# Editing a nanobody against a molybdopterin synthase sulfur carrier subunit

A site that combines arginines, glutamates and exposed hydrophobic side chains poses a problem of chemical matching. A binder must meet charges of both signs, compensate for the water it strips from them, and cover the nonpolar surface nearby. Here the site belonged to the molybdopterin synthase sulfur carrier subunit from the Terrabacteria group, and the binder was a 126-residue nanobody.

Target sequence: MATIRIPTPMRRYTNGERLITVTAGTLAAAIADLDRRFPGVRERLLDGEGQLHRFVSVFVGEEDVRLLQGLETPVDEQTEISIIPAMAGGGH

Starting nanobody: DVQLVESGGGLVQAGGSLRVSCAASGRLSDILAFGWFRQAPGKEREFVAAITWSGGTTYYADSVKGRFTISRDSAKNTVYLQMNSLKPEDTAVYYCAAADTPNPRLLYLPGAYDYWGQGTQVTVSS

The predicted pose of the binder on its target:
């Protein structure tokens, strides 16, 4: 099982949980597992064409998956997945 | 919830020094790192420095290395940015931010920080 870190703006979709354990394998499988447990979360991460939203970055460990295999990036049990929203709605 | 309040900004001559502070309060148990960002008019908010809460490991943008020092006082829940050898290019609003991750690749990204202060203005005159 891998761990996904949920950013604050998305925690309303995970019942307030910050860290979620998910199926190891690929990033795609981890997102599918997350959405199965928390319906609706997939649409916050993927666009209508099944690709990561341009305003969302996902890190597997220390690497942005766009520099790796994208949704096919391998994820193992020692890996922390971090969801990083772009600075949408920053206060001033 | 977490509140961050910056202070210590002001006007300073080029070559001078200034220290800005960030007081943190509220529910701090999940906070694992603090960062300083800055935003000049017409520019994107940019990373300046970060410090992990446990261990006190520091990270700096190349543009400020050797001139700026981030530090913390854990008893006061306060983070500092000591700015030396200031240049007009350092003029910006300086923001304190807090994150629930110590991952060094994430700490330079604004999106990794869940909590932000209102900012303090630093103006460096030539």

Nothing was measured in a laboratory; structures and outcomes alike were computer predictions. Residues are numbered sequentially along each chain, without an antibody numbering scheme.

The starting nanobody made contact mainly through CDR3, its third complementarity-determining loop. Its Asp100 formed salt bridges with target Arg5, Arg11 and Arg18, while its Asp114 paired with Arg11 and its CDR1 residue Asp30 with Arg18. Binder residues 103 to 105 lay against target Glu62, and binder Leu106 and Leu109 covered target Phe59 and Ile84. Each trial was compared with the parent sequence, meaning the best design up to that point.

## Trial 1: D30W, D100E and N103Y

The edits D30W in CDR1 and D100E and N103Y in CDR3 gave a design that ranked better. Trp30 lay against target Arg18 in place of the old salt bridge. The longer Glu100 kept salt bridges to target Arg11 and Arg18 but met Arg5 through a backbone hydrogen bond. Whereas Asn103 had hydrogen-bonded to the backbone of target Gly61, Tyr103 spread across Gly61, Glu62 and Glu80 and hydrogen-bonded to Glu80.

The broad aromatic surfaces may have helped, but the pose also shifted and no edit could be credited alone. All three were carried forward.

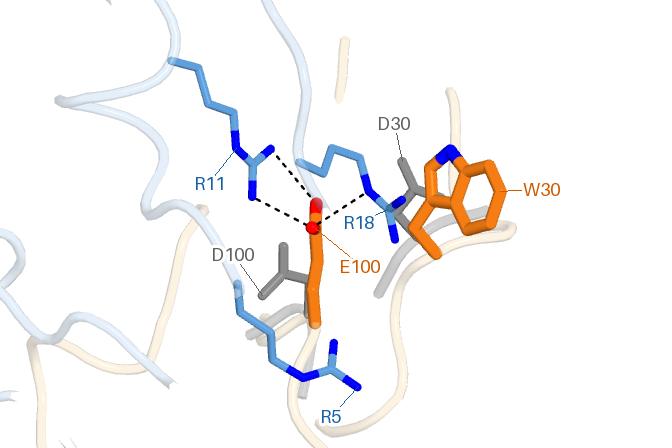
Edits D100E and D30W, with old side chains in gray, new ones in orange, and target Arg5, Arg11 and Arg18 in blue. Dashes in these pictures mark polar contacts in a single prediction; the text goes by what most predictions agree on, which may be fewer bonds.

## Trial 2: T101V, Y103L and R105P

With T101V, Y103L and R105P in CDR3, computed binding went down sharply, and the parent sequence stayed. Thr101 had only grazed target Arg5, but Tyr103 and Arg105 had both rested on target Glu62. The variant could not be placed reliably. Plausibly, leucine was a poor substitute for the flat ring, or proline disturbed a backbone that had hydrogen-bonded to Glu62.

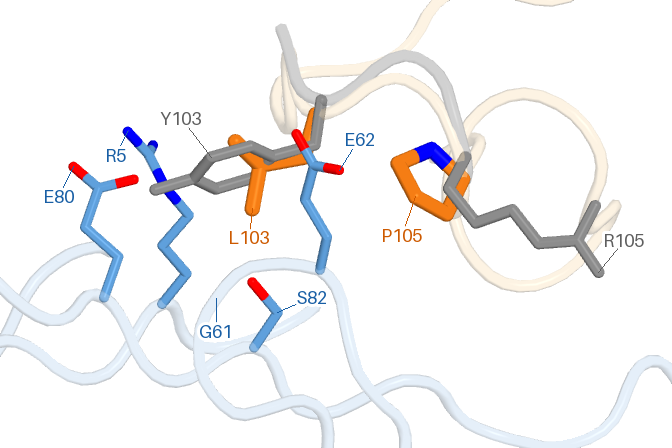
Edits Y103L and R105P, with target Gly61, Glu62 and Glu80.

## Trial 3: D114A

The CDR3 edit D114A left computed binding about the same and was not kept. Asp114 had made hydrogen bonds to target Thr8 and a salt bridge to Arg11, whereas alanine held Thr8 only through a backbone hydrogen bond. The carboxylate apparently gave little net benefit, perhaps because binder Glu100 already paired with that arginine.

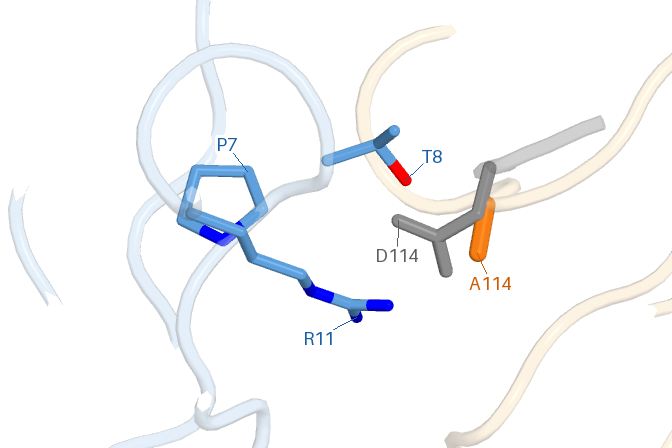
Edit D114A beside target Pro7, Thr8 and Arg11.

## Trial 4: Y103H, G111T and D114S

Combining Y103H, G111T and D114S in CDR3 produced a design that ranked far worse and was discarded. No dependable complex emerged. The edits shrank the ring lying on target Glu62 and Glu80, added a branched side chain near target Ile84 and Pro85, and removed the charge facing Arg11. Since that charge had just proved dispensable, the first two edits were the likelier causes.

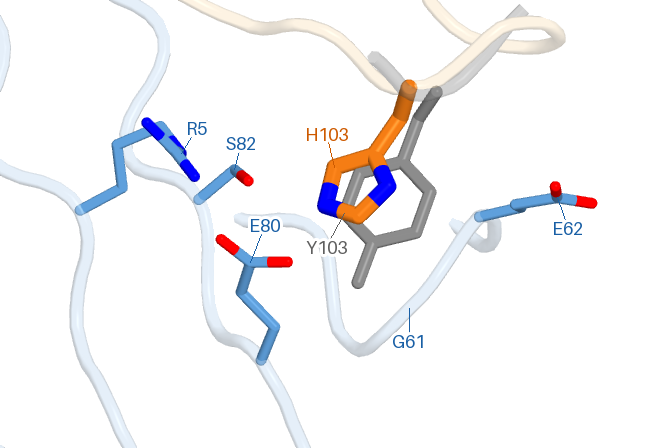
Edit Y103H, with target Gly61, Glu62 and Glu80.

## Trial 5: G55R

After G55R in CDR2, the design ranked level with the parent sequence, which was retained. Neither glycine nor arginine made a lasting contact with the target, so the added charge probably had nothing to act on.

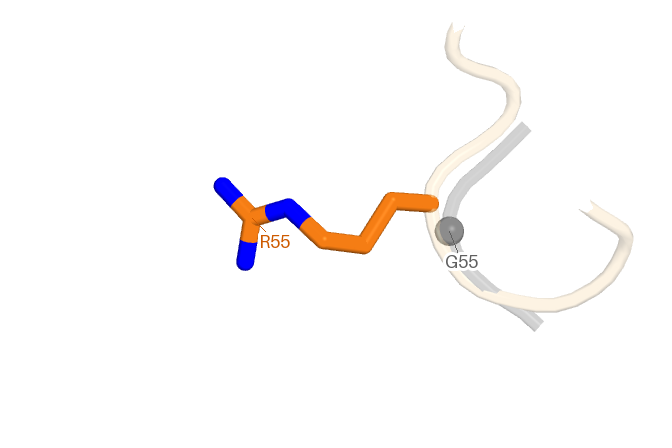
Edit G55R, with no target residue close enough to draw.

## Trial 6: G111W

The single CDR3 edit G111W was expected to give a much weaker binder and was rejected. Gly111 had lightly brushed target Ile84, Pro85 and Ala88, and with tryptophan there the nanobody found no convincing position. Glycine lacks a side chain and permits unusual backbone angles, so either crowding or loop strain could explain the loss. A residue can matter even when it makes little contact.

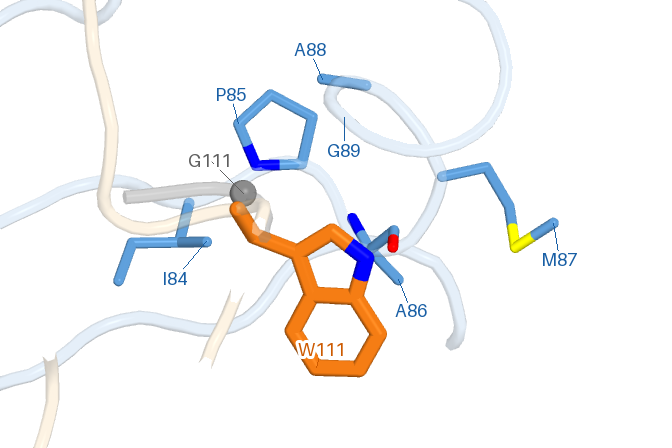
Edit G111W beside the target stretch from Ile84 to Gly89.

## Trial 7: P102Y, Y103K and P110H

The CDR3 edits P102Y, Y103K and P110H sent computed binding far down and were dropped. Pro102 had skimmed target Arg5, and Pro110 had no stable partner. Lysine at 103 might seem suited to target Glu62 and Glu80, yet no reliable pose was obtained. Losing the tyrosine ring, or two prolines that restrained the loop, may have outweighed any attraction.

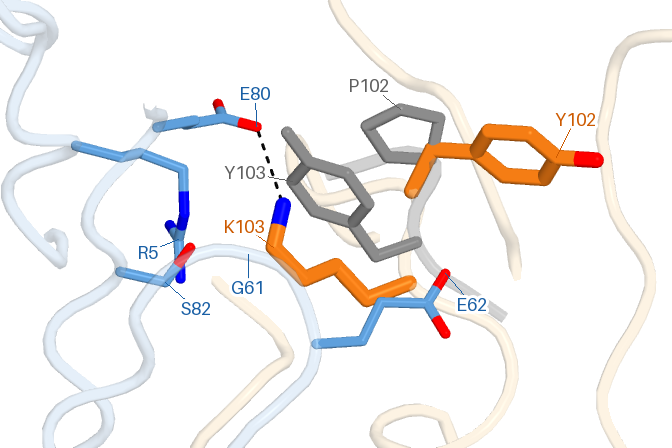
Edits Y103K and P102Y, with target Arg5, Glu62 and Glu80.

## Trial 8: R27F, W30Q and L106S

A variant with R27F and W30Q in CDR1 and L106S in CDR3 ranked far worse and was set aside. Its placement was uncertain. Arg27 had made no persistent contact, but Trp30 had covered target Arg18, and Leu106 had rested on target Phe59. A small, polar serine suits a phenyl ring poorly, although its effect was not separated from the others.

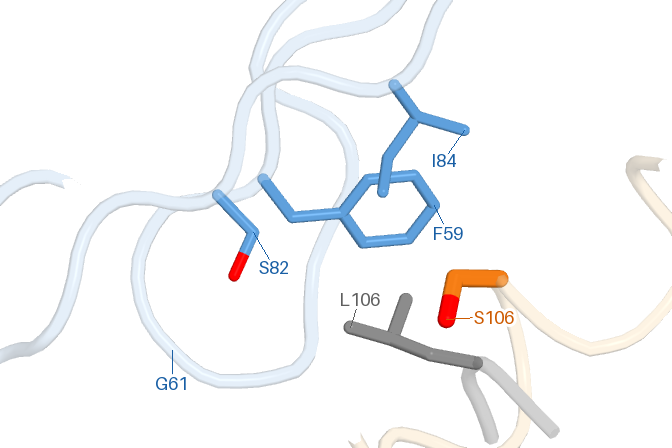
Edit L106S, with target Phe59, Gly61, Ser82 and Ile84.

## Trial 9: P104N, D114A and Y115S

When P104N, D114A and Y115S were made in CDR3, computed binding went up greatly. Asn104, like the proline before it, hardly reached target Glu62. Ala114 again gave up the salt bridge to target Arg11 and held Thr8 by a backbone hydrogen bond, while Ser115 lost the tyrosine's glancing contact with Arg11.

The gains appeared elsewhere. Binder Glu100 added a salt bridge to target Arg5, Pro102 settled against target Glu80, and the hydrogen bond from Tyr103 moved to the backbone of Glu80. This suggested that the loop had seated itself better. Because D114A alone had been neutral, the benefit probably required one or both of the other edits. This design became the parent sequence.

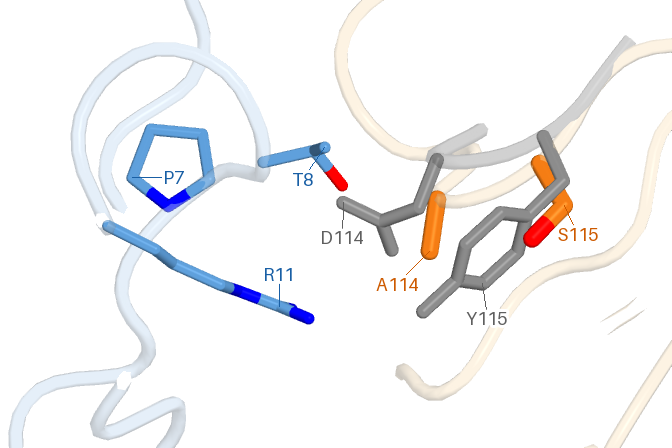
Edits D114A and Y115S, with target Pro7, Thr8 and Arg11.

## Trial 10: Y103S, R105K and L109Q

The design carrying Y103S, R105K and L109Q in CDR3 was expected to be a far weaker binder and was not adopted. It gave no trustworthy complex. Lysine preserved the charge with which Arg105 had met target Glu63, but serine removed the ring over Gly61, Glu62 and Glu80, and glutamine put a polar amide where Leu109 had covered target Phe59 and Ile84. Either loss of packing could have been costly.

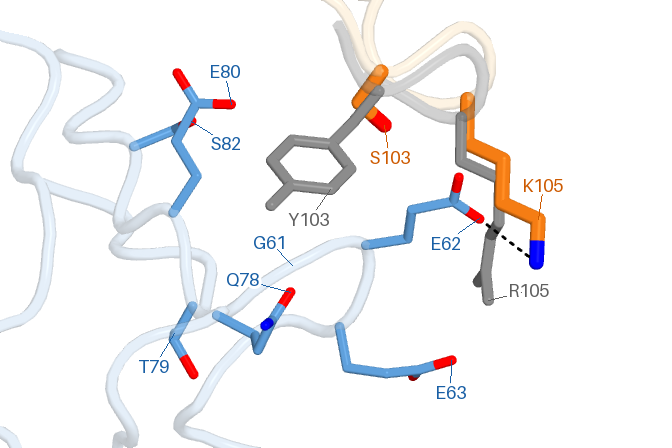
Edits Y103S and R105K, with target Gly61, Glu62, Glu63 and Glu80.

## Trial 11: L32K

With L32K in CDR1, the design ranked better and became the parent sequence. Neither leucine nor lysine touched the target consistently, and the only change in contacts was the loss of the backbone hydrogen bond between binder Glu100 and target Arg5. The contacts did not explain this gain.

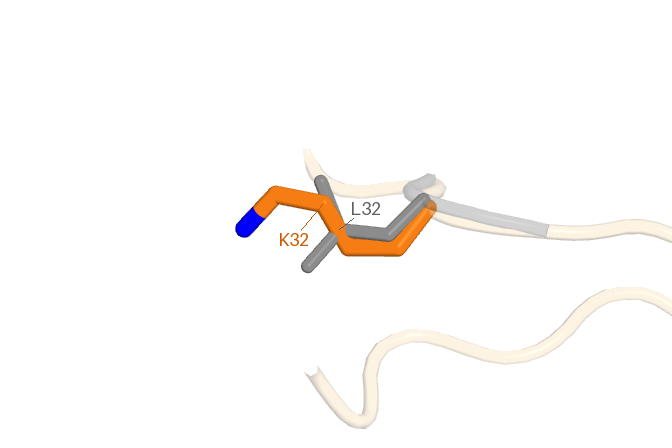
Edit L32K, with no target residue near enough to show.

## Trial 12: W30V, P102R and G111R

Introducing W30V in CDR1 with P102R and G111R in CDR3 drove computed binding down steeply, so none was kept. Arg102 formed a salt bridge with target Glu80 and a hydrogen bond to the backbone of Gln78, and Arg111 reached target Met87. However, Val30 scarcely met target Arg18, binder Arg27 came close to that like charge, and Ala114 lost its bond to target Thr8. These costs, perhaps with the loss of glycine at 111, apparently outweighed the new contacts.

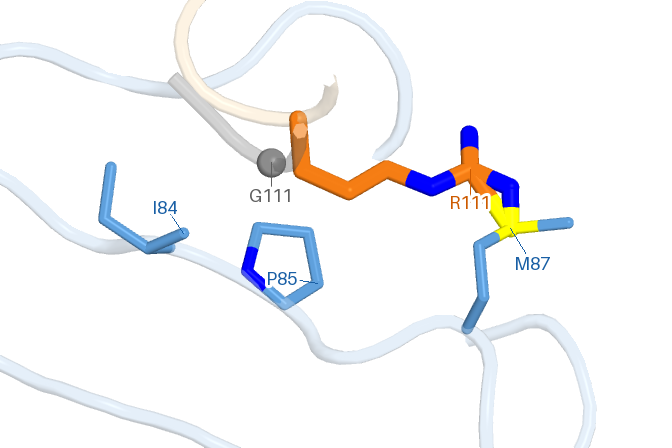
Edit G111R beside target Ile84, Pro85 and Met87.

## Trial 13: W30T, L109V and G111V

The combination of W30T in CDR1 with L109V and G111V in CDR3 ranked far worse, leaving the parent sequence unchanged. No pose was predicted with confidence. Threonine offered target Arg18 less surface, Val109 may have fallen short of target Phe59 and Ile84, and Val111 may have crowded the approach to Ile84 and Pro85.

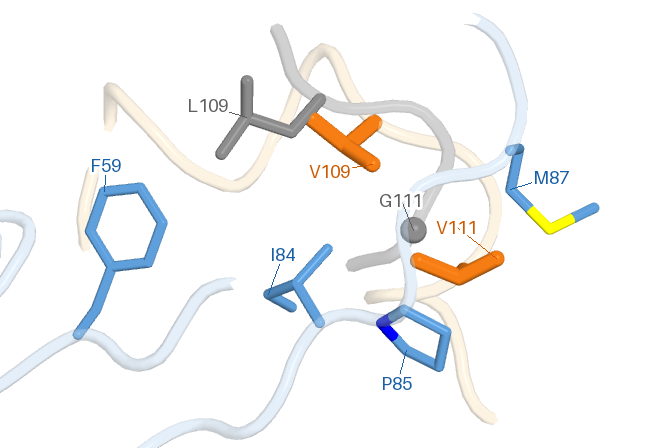
Edits G111V and L109V, with target Phe59, Ile84, Pro85 and Met87.

## Trial 14: G55D, E100D and Y103T

Together, G55D in CDR2 and E100D and Y103T in CDR3 were expected to make a much weaker binder and were discarded. Position 55 still had no regular partner. The shorter Asp100 kept salt bridges to target Arg5 and Arg11 but merely lay against Arg18. Of the tyrosine's partners, Thr103 retained only target Glu62. The pose shifted, and new backbone hydrogen bonds from binder Gly111 and Ala112 to target Arg5 evidently did not compensate.

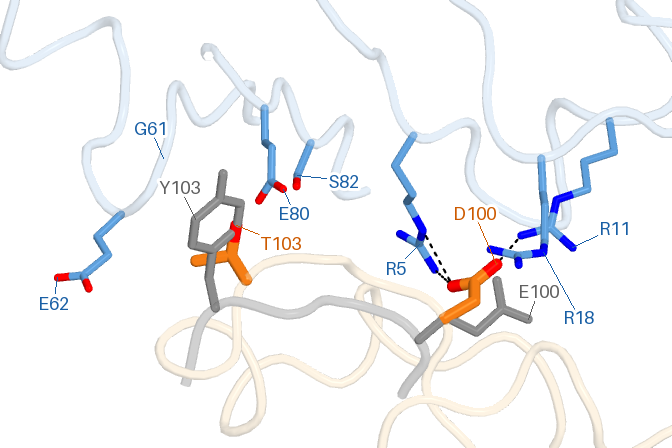
Edits Y103T and E100D, with target Arg5, Arg11, Arg18, Glu62 and Glu80.

## Trial 15: Y103H

Made alone, the CDR3 edit Y103H ranked worse, and tyrosine was retained. Histidine still covered target Gly61, Glu62 and Glu80 and hydrogen-bonded to Glu80, though no longer to its backbone. Binder Glu100 also lost its salt bridge to target Arg5. The smaller ring seemed to reproduce the packing without holding the loop quite as tyrosine had.

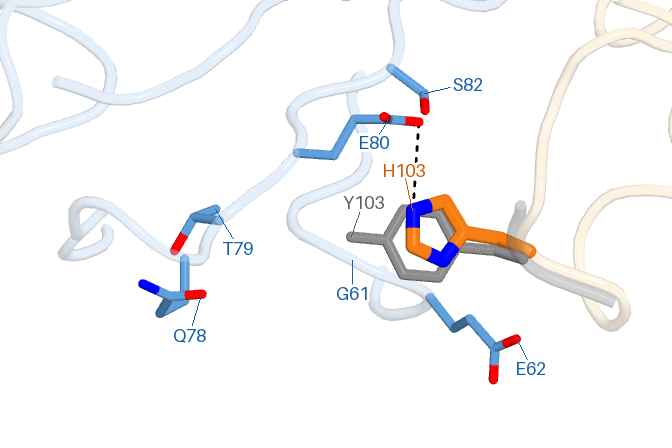
Edit Y103H among target Gly61, Glu62, Gln78, Thr79, Glu80 and Ser82.

## Trial 16: W30T, Y103F and P110S

With W30T in CDR1 and Y103F and P110S in CDR3, computed binding went down, and the parent sequence stood. Thr30 exchanged packing against target Arg18 for a hydrogen bond, and position 110 remained without a steady partner. Phe103 kept the ring contacts but, lacking a hydroxyl, lost the bond to the backbone of target Glu80. This was consistent with a useful hydroxyl, although the other edits may have contributed.

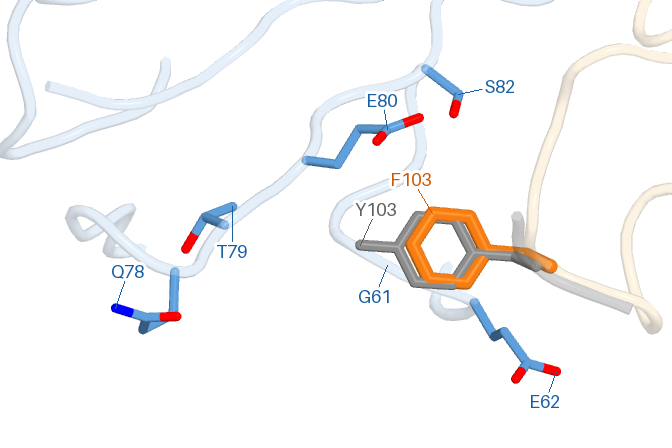
Edit Y103F, with target Gly61, Glu62 and Glu80.

## Trial 17: Y103A, R105L and L106M

The CDR3 edits Y103A, R105L and L106M yielded a design that ranked far worse and was rejected. Its position on the target was unresolved. Alanine removed the ring at 103, leucine removed a positive charge beside target Glu62, and methionine put a more flexible chain where Leu106 had met target Phe59. The lost ring was a likely contributor, given the effect of Y103H alone.

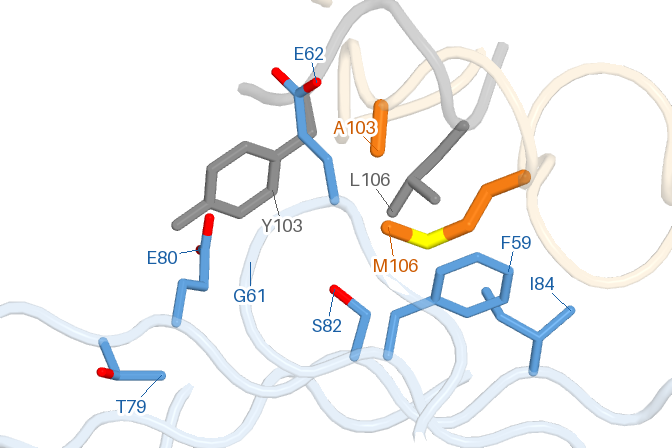
Edits L106M and Y103A, with target Phe59, Glu62, Glu80 and Ile84.

## Trial 18: Y103R

The lone CDR3 edit Y103R was expected to give a far weaker binder and was not kept. Arginine lay on target Gly61 and Glu62 and formed a salt bridge with Glu80, but the hydrogen bond to that residue's backbone disappeared. Binder Pro102 also left Glu80, and Glu100 lost its salt bridge to target Arg5. Matching the charge apparently mattered less here than the fit of tyrosine and its support of neighboring contacts.

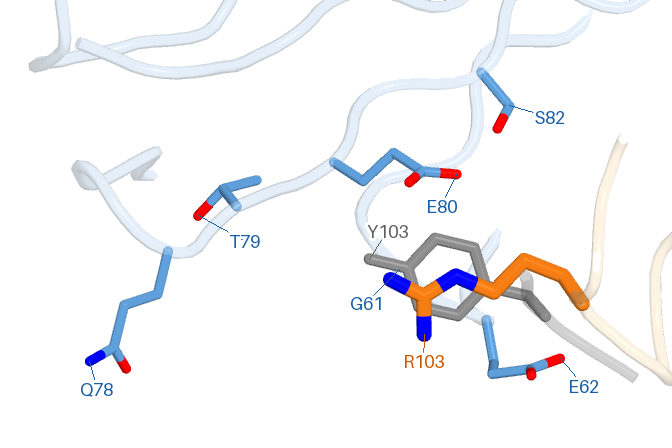
Edit Y103R beside target Gly61, Glu62 and Glu80.

## The final design and what the target favors

The best design came from trial 11 and ranked far better than the start, with a confidently predicted interface. It carried D30W, L32K, D100E, N103Y, P104N, D114A and Y115S.

Final sequence: DVQLVESGGGLVQAGGSLRVSCAASGRLSWIKAFGWFRQAPGKEREFVAAITWSGGTTYYADSVKGRFTISRDSAKNTVYLQMNSLKPEDTAVYYCAAAETPYNRLLYLPGAYASWGQGTQVTVSS

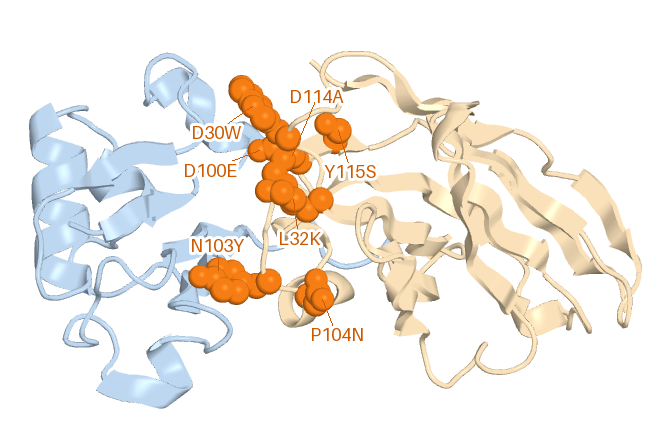
The whole final complex, with the target in pale blue, the binder in pale orange, and side chains that differ from the start as orange spheres.

The predictions favored a CDR3 that answered each part of the site with different chemistry. Glutamate at binder position 100 reached target Arg5, Arg11 and Arg18. Tyrosine at 103 covered target Gly61, Glu62 and Glu80 and bonded to the Glu80 backbone, flanked by binder Pro102 and Arg105. Leucines at 106 and 109 covered the hydrophobic patch of target Phe59 and Ile84. From CDR1, Trp30 lay against target Arg18.

Single edits supported tyrosine at 103, glycine at 111 and, for no evident reason, lysine at 32. The preferences at 30, 100, 102, 105, 106 and 109 rested on combined edits and were less certain, while position 114 needed no charge. The predictions disfavored replacing Tyr103, even with a complementary charge, and adding bulk at 111. More tentatively, they disfavored shortening the acid at 100 or putting polar side chains against the hydrophobic patch.